# Fitting a nanobody to a mycobacterial DUF5753 protein

How does a binder grip a small hydrophobic patch surrounded by charges of both signs? This site on a DUF5753 domain-containing protein from Mycobacterium sets a leucine and a valine among arginines and acidic residues. All structures and binding outcomes here are computed, not measured.

Target: MNTLTAQQLVNAITDAGLPVPGSHDVSGLRCPQVGCLDDIESDTISVMTFPSTGRAELYAGSIPDMFQIANVVVRFDASVPPGNRRSYETVLARTLE

Starting nanobody: QVQLQESGGGLVQAGGSLRLSCAASGTNLSINAVGWYRQAPGKERELVASILPNGATNYADSVKGRFTISRDNAKNTVYLQMNSLKPEDTAVYYCAVDAPYSRNEGRYRVYWGQGTQVTVSS

Predicted starting complex, target first:
Amino acid sequence: MNTLTAQQLVNAITDAGLPVPGSHDVSGLRCPQVGCLDDIESDTISVMTFPSTGRAELYAGSIPDMFQIANVVVRFDASVPPGNRRSYETVLARTLE
Amino acid sequence: QVQLQESGGGLVQAGGSLRLSCAASGTNLSINAVGWYRQAPGKERELVASILPNGATNYADSVKGRFTISRDNAKNTVYLQMNSLKPEDTAVYYCAVDAPYSRNEGRYRVYWGQGTQVTVSS
Repeated sequence: MNTLTAQQLVNAITDAGLPVPGSHDVSGLRCPQVGCLDDIESDTISVMTFPSTGRAELYAGSIPDMFQIANVVVRFDASVPPGNRRSYETVLARTLE
Repeated sequence: QVQLQESGGGLVQAGGSLRLSCAASGTNLSINAVGWYRQAPGKERELVASILPNGATNYADSVKGRFTISRDNAKNTVYLQMNSLKPEDTAVYYCAVDAPYSRNEGRYRVYWGQGTQVTVSS
């Protein structure tokens, strides 16, 4: 079970050398509507954590083009090419093992 | 295309008041979550206040009782009334809206204004 916060996941991504420019905690704005615990948005990636894998699944399944692992849902900015997205996904998968 | 324009910032003495405005085009603020954020030099941008479509509000602990967020749906504008201002409130203040950004109906993005400077002198 994942207990890492969205900010901790973003930190793992930046520690791996991947850009997360302009990151902001938007939890107070978005999570009351979406049901997330926290949400960090940036120019490249948005990382959300949910109270459970099932809640993450419901959210991610309602919106195409979302990457999900455990209770974490990730959205990529349209400017990030699909090939580049795999690097972020790999770091997240490694971090959440 | 979503655009947000903040106004109402400026220089004010400690204990004074300012009212910030955020006028929106390309989105309807009455049906989206809207927030005010601030960023002081050398610090990360932080949420100050937010208002949901149903009217529910939330505030950072540091501003509770001093700041009030409100919305005028007819003008598509959100306000931040800032009373009892302190030097530590000095920052650039940003309006943000969580709104749909594509023809994919469940996809949302936070859009930001360019910011307005608030400076509180002692």

Numbering runs sequentially along each chain, not by an antibody scheme. At the start, the binder's A33, Y37, D98 and V110 surround target L29, while its Y101 and R107 lie against target R75. Each variant mutates the incumbent, the best design so far, and is compared with it.

## R to L at position 109

Where does this CDR3 variant stand relative to the incumbent?

Result: Far behind in predicted binding. R109 forms a salt bridge with target D77, despite the like charge of target R75 nearby. Leucine cannot make that bridge, which may be why no reliable complex emerges. Arginine stays.

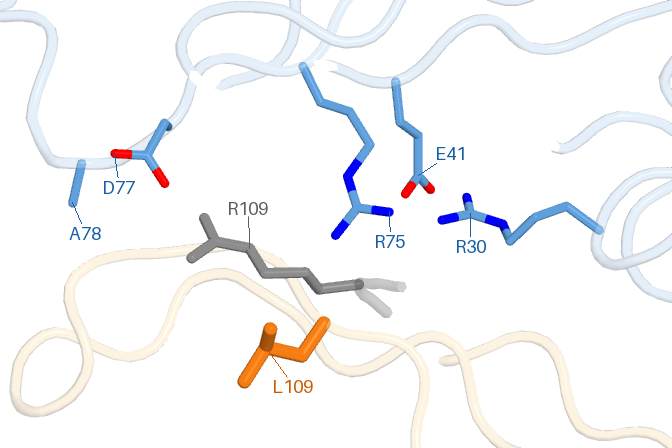
R to L at position 109, with the old side chain gray, the new one orange and target residues, including R75 and D77, blue. Dashes in these pictures mark polar contacts in a single prediction; some don't hold up in repeat predictions, and the text doesn't count them.

## D to L at position 98 and R to K at position 109

What is the likely effect of these two CDR3 mutations?

Result: A large predicted gain in binding, and this variant becomes the incumbent. L98 gives up aspartate's salt bridge to target R30 but still lies against target L29 and R30, and reaches Q33 too. K109 only grazes its target neighbors, including D77, while binder R107 gains a hydrogen bond to the backbone of target P64. Leucine plausibly suits the hydrophobic patch better than a carboxylate does, but neither mutation is tested alone.

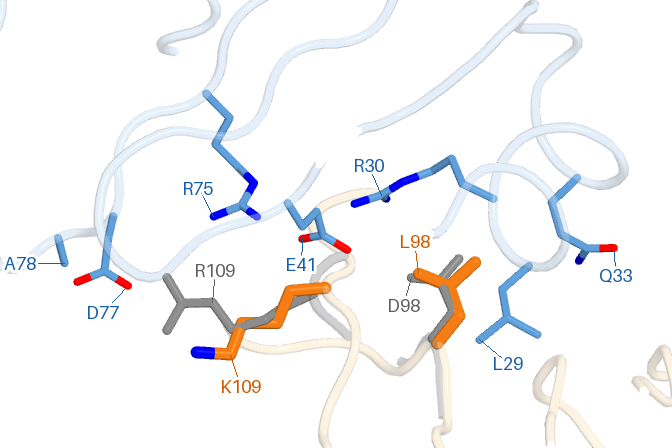
D to L at position 98 and R to K at position 109, with target L29, R30, Q33, R75 and D77.

## K to F at position 109

Is this a better binder, a worse one, or equivalent?

Result: A far worse binder, by prediction. Lysine lightly touches target R30, E41, R75 and D77, whereas the phenylalanine variant finds no convincing placement. Taken with the leucine result, this suggests that these charged surroundings disfavor hydrophobic side chains. Lysine stays.

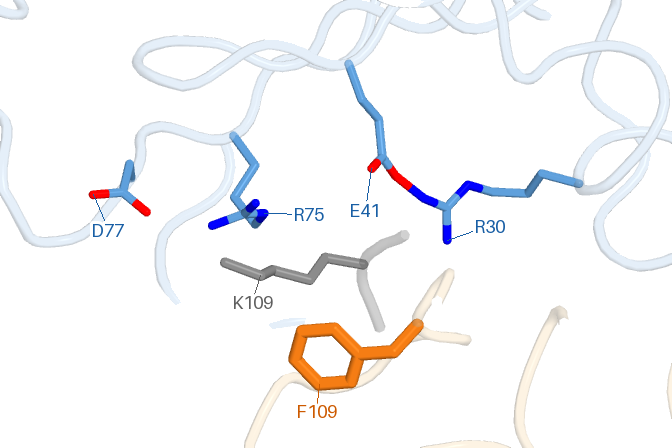
K to F at position 109, with target R30, E41, R75 and D77.

## V to W at position 34 and Y to W at position 108

True or false: these two tryptophans favor binding.

Result: False; they are predicted to disfavor it, and both are dropped. Position 34 in CDR1 still brushes target L29, and position 108 keeps its backbone hydrogen bond to target R30. However, binder Y101 loses its packing against target R75, so the added bulk may shift CDR3.

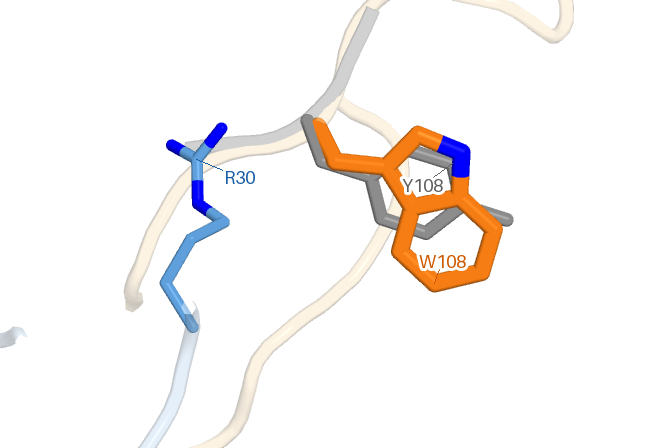
Y to W at position 108, with target R30.

## A to W at position 96 and Y to N at position 101

What does this pair do to binding?

Result: It greatly weakens predicted binding, so the incumbent stands. A96 sits just within reach of target L29, and Y101 rests on target R75. The variant has no dependable pose, and either crowding at 96 or losing the ring at 101 could be responsible.

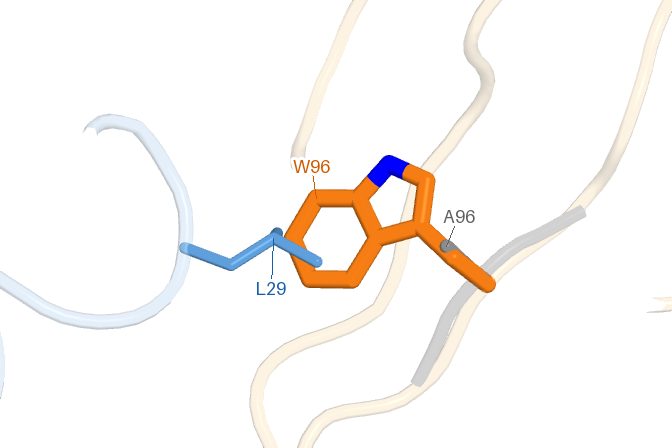
A to W at position 96, overlaid on the incumbent's pose, with target L29.

## A to T at position 33

Where does this CDR1 mutation leave the design?

Result: About level with the incumbent in predicted binding, so alanine stays. A33 packs against target Q33. Threonine hydrogen-bonds to that residue and reaches target L29, but binder L98 loses its own contact with Q33. The changes may cancel.

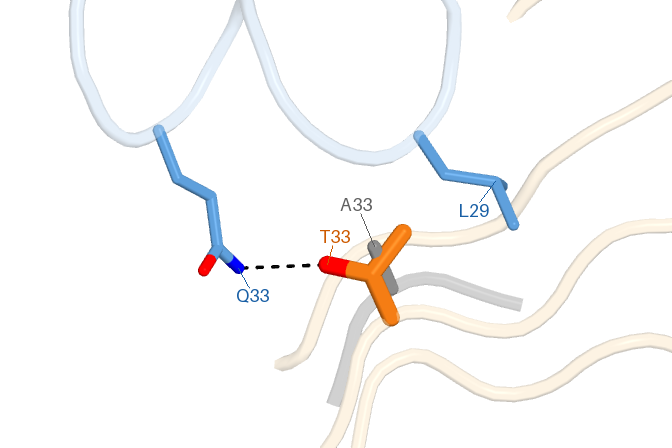
A to T at position 33, with target L29 and Q33.

## L to D at position 98 and Y to H at position 101

What should we expect from aspartate and histidine here?

Result: A large loss in modelled binding, and neither is kept. In the incumbent, L98 covers target L29, R30 and Q33, and Y101 meets target R75. The variant cannot be placed with confidence. Returning a charge to the patch and shrinking the ring could each contribute.

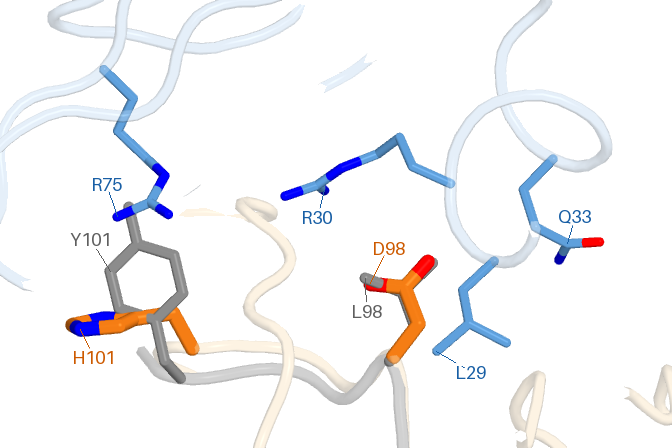
L to D at position 98 and Y to H at position 101, with target L29, R30, Q33 and R75.

## Y to K at position 101

Better, worse or equivalent with lysine?

Result: A worse predicted binder, so tyrosine stays. Lysine trades packing on target R75 for a salt bridge with target D77. Binder Y108 gains a backbone hydrogen bond to R75, while binder R107 loses its bond to target P64. Aromatic rings pair well with arginine's flat, charged group, and the new polar contacts apparently do not repay the losses.

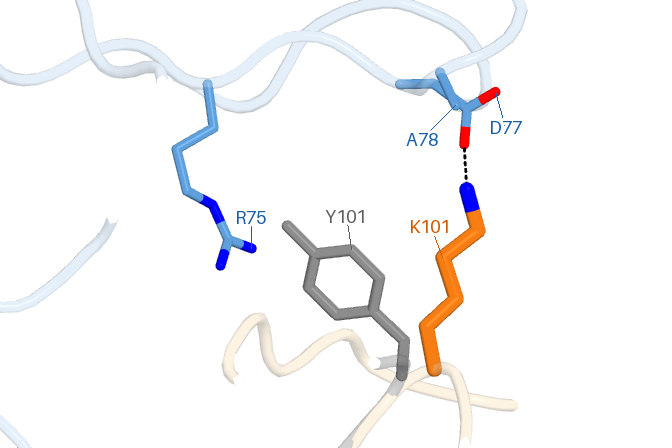
Y to K at position 101, with target R75, D77 and A78.

## A to M at position 96

True or false: methionine here favors binding.

Result: False; predicted binding falls sharply. Alanine scarcely touches target L29, yet lengthening it leaves no credible complex. As with the tryptophan variant, there may be too little room at the base of CDR3. Alanine remains.

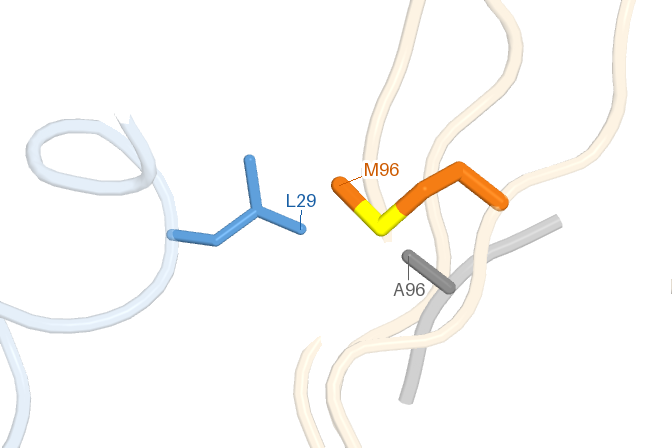
A to M at position 96, with target L29.

## S to D at position 50 and L to S at position 52

How does binding respond to these CDR2 mutations?

Result: It is predicted to weaken greatly, and both are discarded. S50 only skims target L29, as L52 does target P32 and Q33, and the variant has no trustworthy pose. Such light contacts explain little, though a charge beside L29 may be costly.

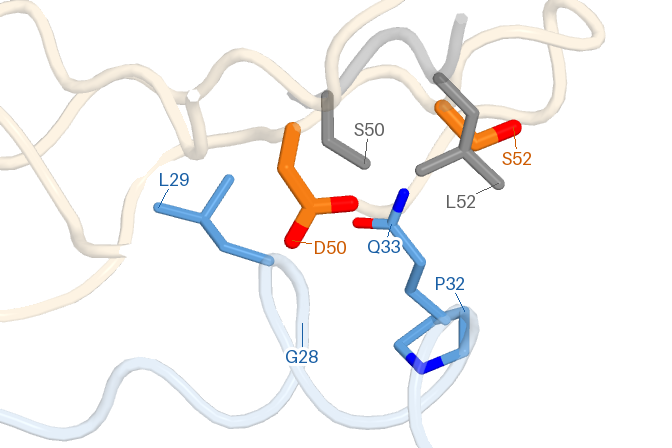
S to D at position 50 and L to S at position 52, with target G28, L29, P32 and Q33.

## V to W at position 110

Does this variant stand ahead of the incumbent, behind it, or level?

Result: Far behind in computed binding, so valine stays. V110 nestles against target V26, L29 and E41, and makes a backbone hydrogen bond to E41. Tryptophan yields no reliable arrangement, probably because it overfills that space.

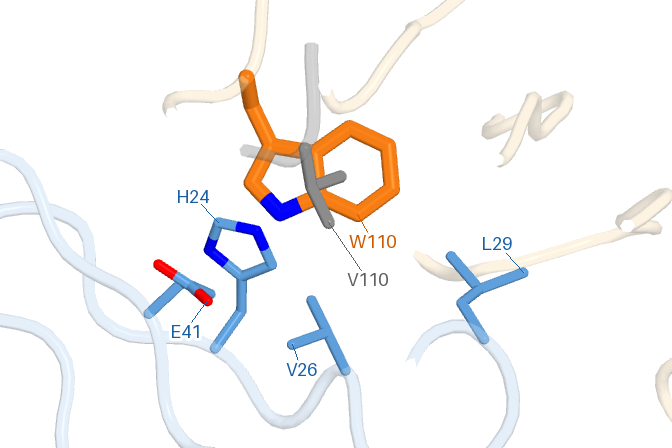
V to W at position 110, with target H24, V26, L29 and E41.

## S to Q at position 50

What is the likely effect of glutamine?

Result: A large predicted loss, so serine stays. Its glancing contact with target L29 gives way to a complex too uncertain to read. Glutamine is neutral, so size may be the problem it shares with aspartate.

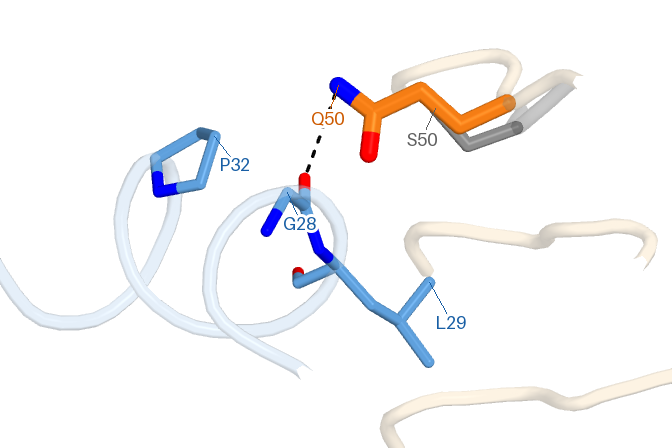
S to Q at position 50, with target G28, L29 and P32.

## Y to E at position 108 and V to Y at position 110

How would you rate this pair: better, worse or equivalent?

Result: Far worse in predicted binding, and the incumbent holds. Y108 bonds through its backbone to target R30, and V110 fits against target V26, L29 and E41. The variant has no clear placement. A ring at 110 may again be too large, though the glutamate's part is unknown.

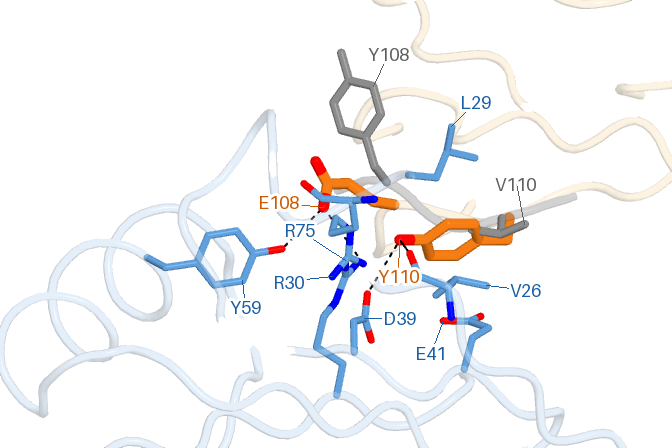
Y to E at position 108 and V to Y at position 110, with target V26, L29, R30 and E41.

## A to P at position 33

True or false: proline here favors binding.

Result: True; predicted binding improves, and this variant becomes the incumbent. Proline keeps alanine's contact with target Q33 and adds target L29, while binder L98 releases Q33. Threonine also reaches L29, without a gain, so the benefit may come from proline's nonpolar ring or its stiffening of CDR1.

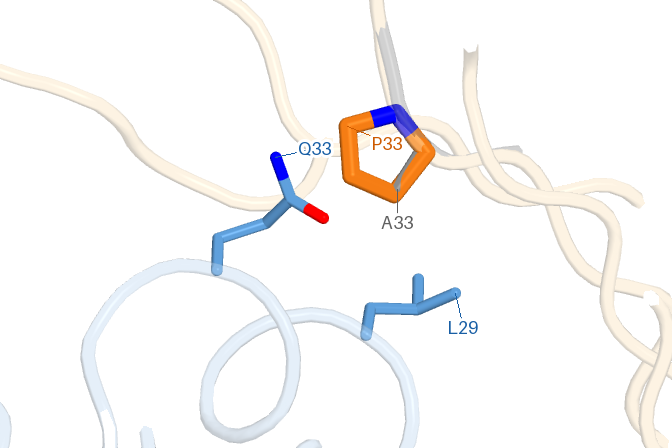
A to P at position 33, with target L29 and Q33.

## Y to W at position 101 and V to I at position 110

What do these two enlargements do to binding?

Result: They greatly weaken modelled binding, and neither is kept. In the incumbent, Y101 both packs against and hydrogen-bonds to target R75, while V110 meets target V26, L29 and E41. No convincing pose survives, suggesting that at least one position needs a close match in shape.

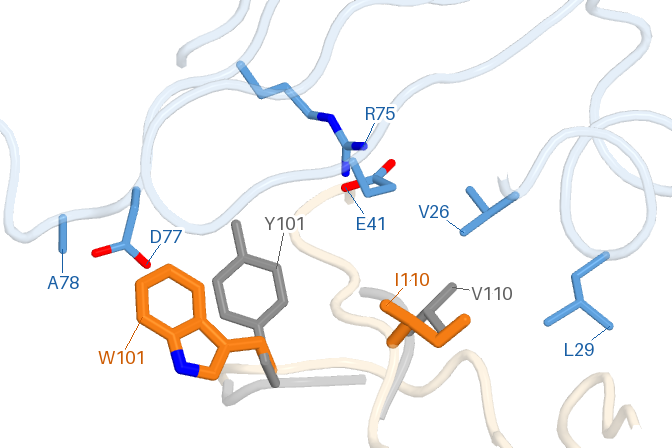
Y to W at position 101 and V to I at position 110, with target V26, L29, E41 and R75.

## R to G at position 103 and Y to T at position 108

Where does this variant stand against the incumbent?

Result: Ahead in predicted binding, and both mutations are kept. T108 retains the backbone hydrogen bond to target R30 and adds another hydrogen bond to it, although binder R107 loses its bond to target P64. Position 103 has no lasting target contact before or after. The threonine hydroxyl may help, or glycine may relax the loop; their effects cannot be separated.

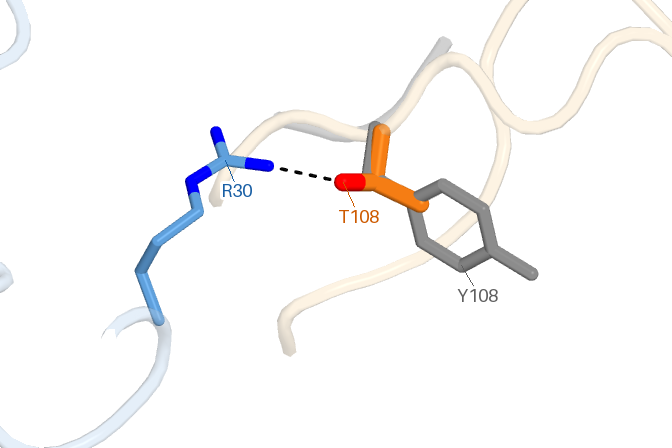
Y to T at position 108, with target R30.

## What this target asks of a binder

This last variant is the best overall, carrying P33, L98, G103, T108 and K109. Its interface is confidently modelled, and its predicted binding is far better than the starting nanobody's.

Final nanobody: QVQLQESGGGLVQAGGSLRLSCAASGTNLSINPVGWYRQAPGKERELVASILPNGATNYADSVKGRFTISRDNAKNTVYLQMNSLKPEDTAVYYCAVLAPYSGNEGRTKVYWGQGTQVTVSS

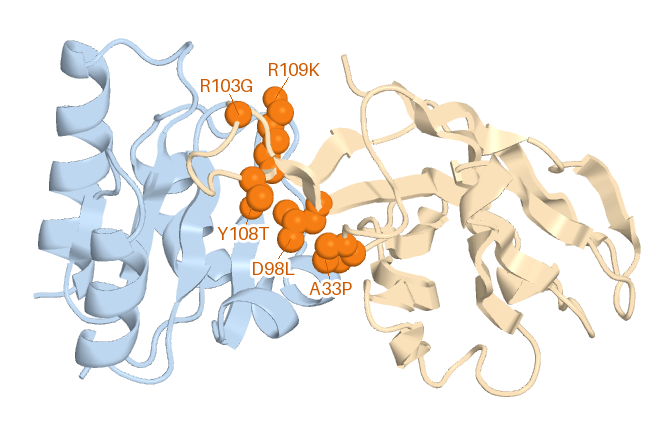
The final complex, with the target pale blue, the binder pale orange and side chains that differ from the start as orange spheres.

The predictions favor compact nonpolar side chains around target V26, L29 and Q33: valine at binder position 110, proline at 33 and leucine at 98, though leucine's gain comes jointly with K109. The framework extends this surface, with Y37 on target L29, L47 on target G28, and R45 and W112 on target H24.

At the charged rim, they favor designs with Y101 against target R75, R107 touching target I63 and pairing with D65, and T108 hydrogen-bonding to target R30. Position 109 appears to need a flexible, positively charged side chain.

They disfavor hydrophobic residues at 109, lysine in place of the ring at 101, and extra bulk at 50, 96 or 110, even where the existing side chain hardly reaches the target.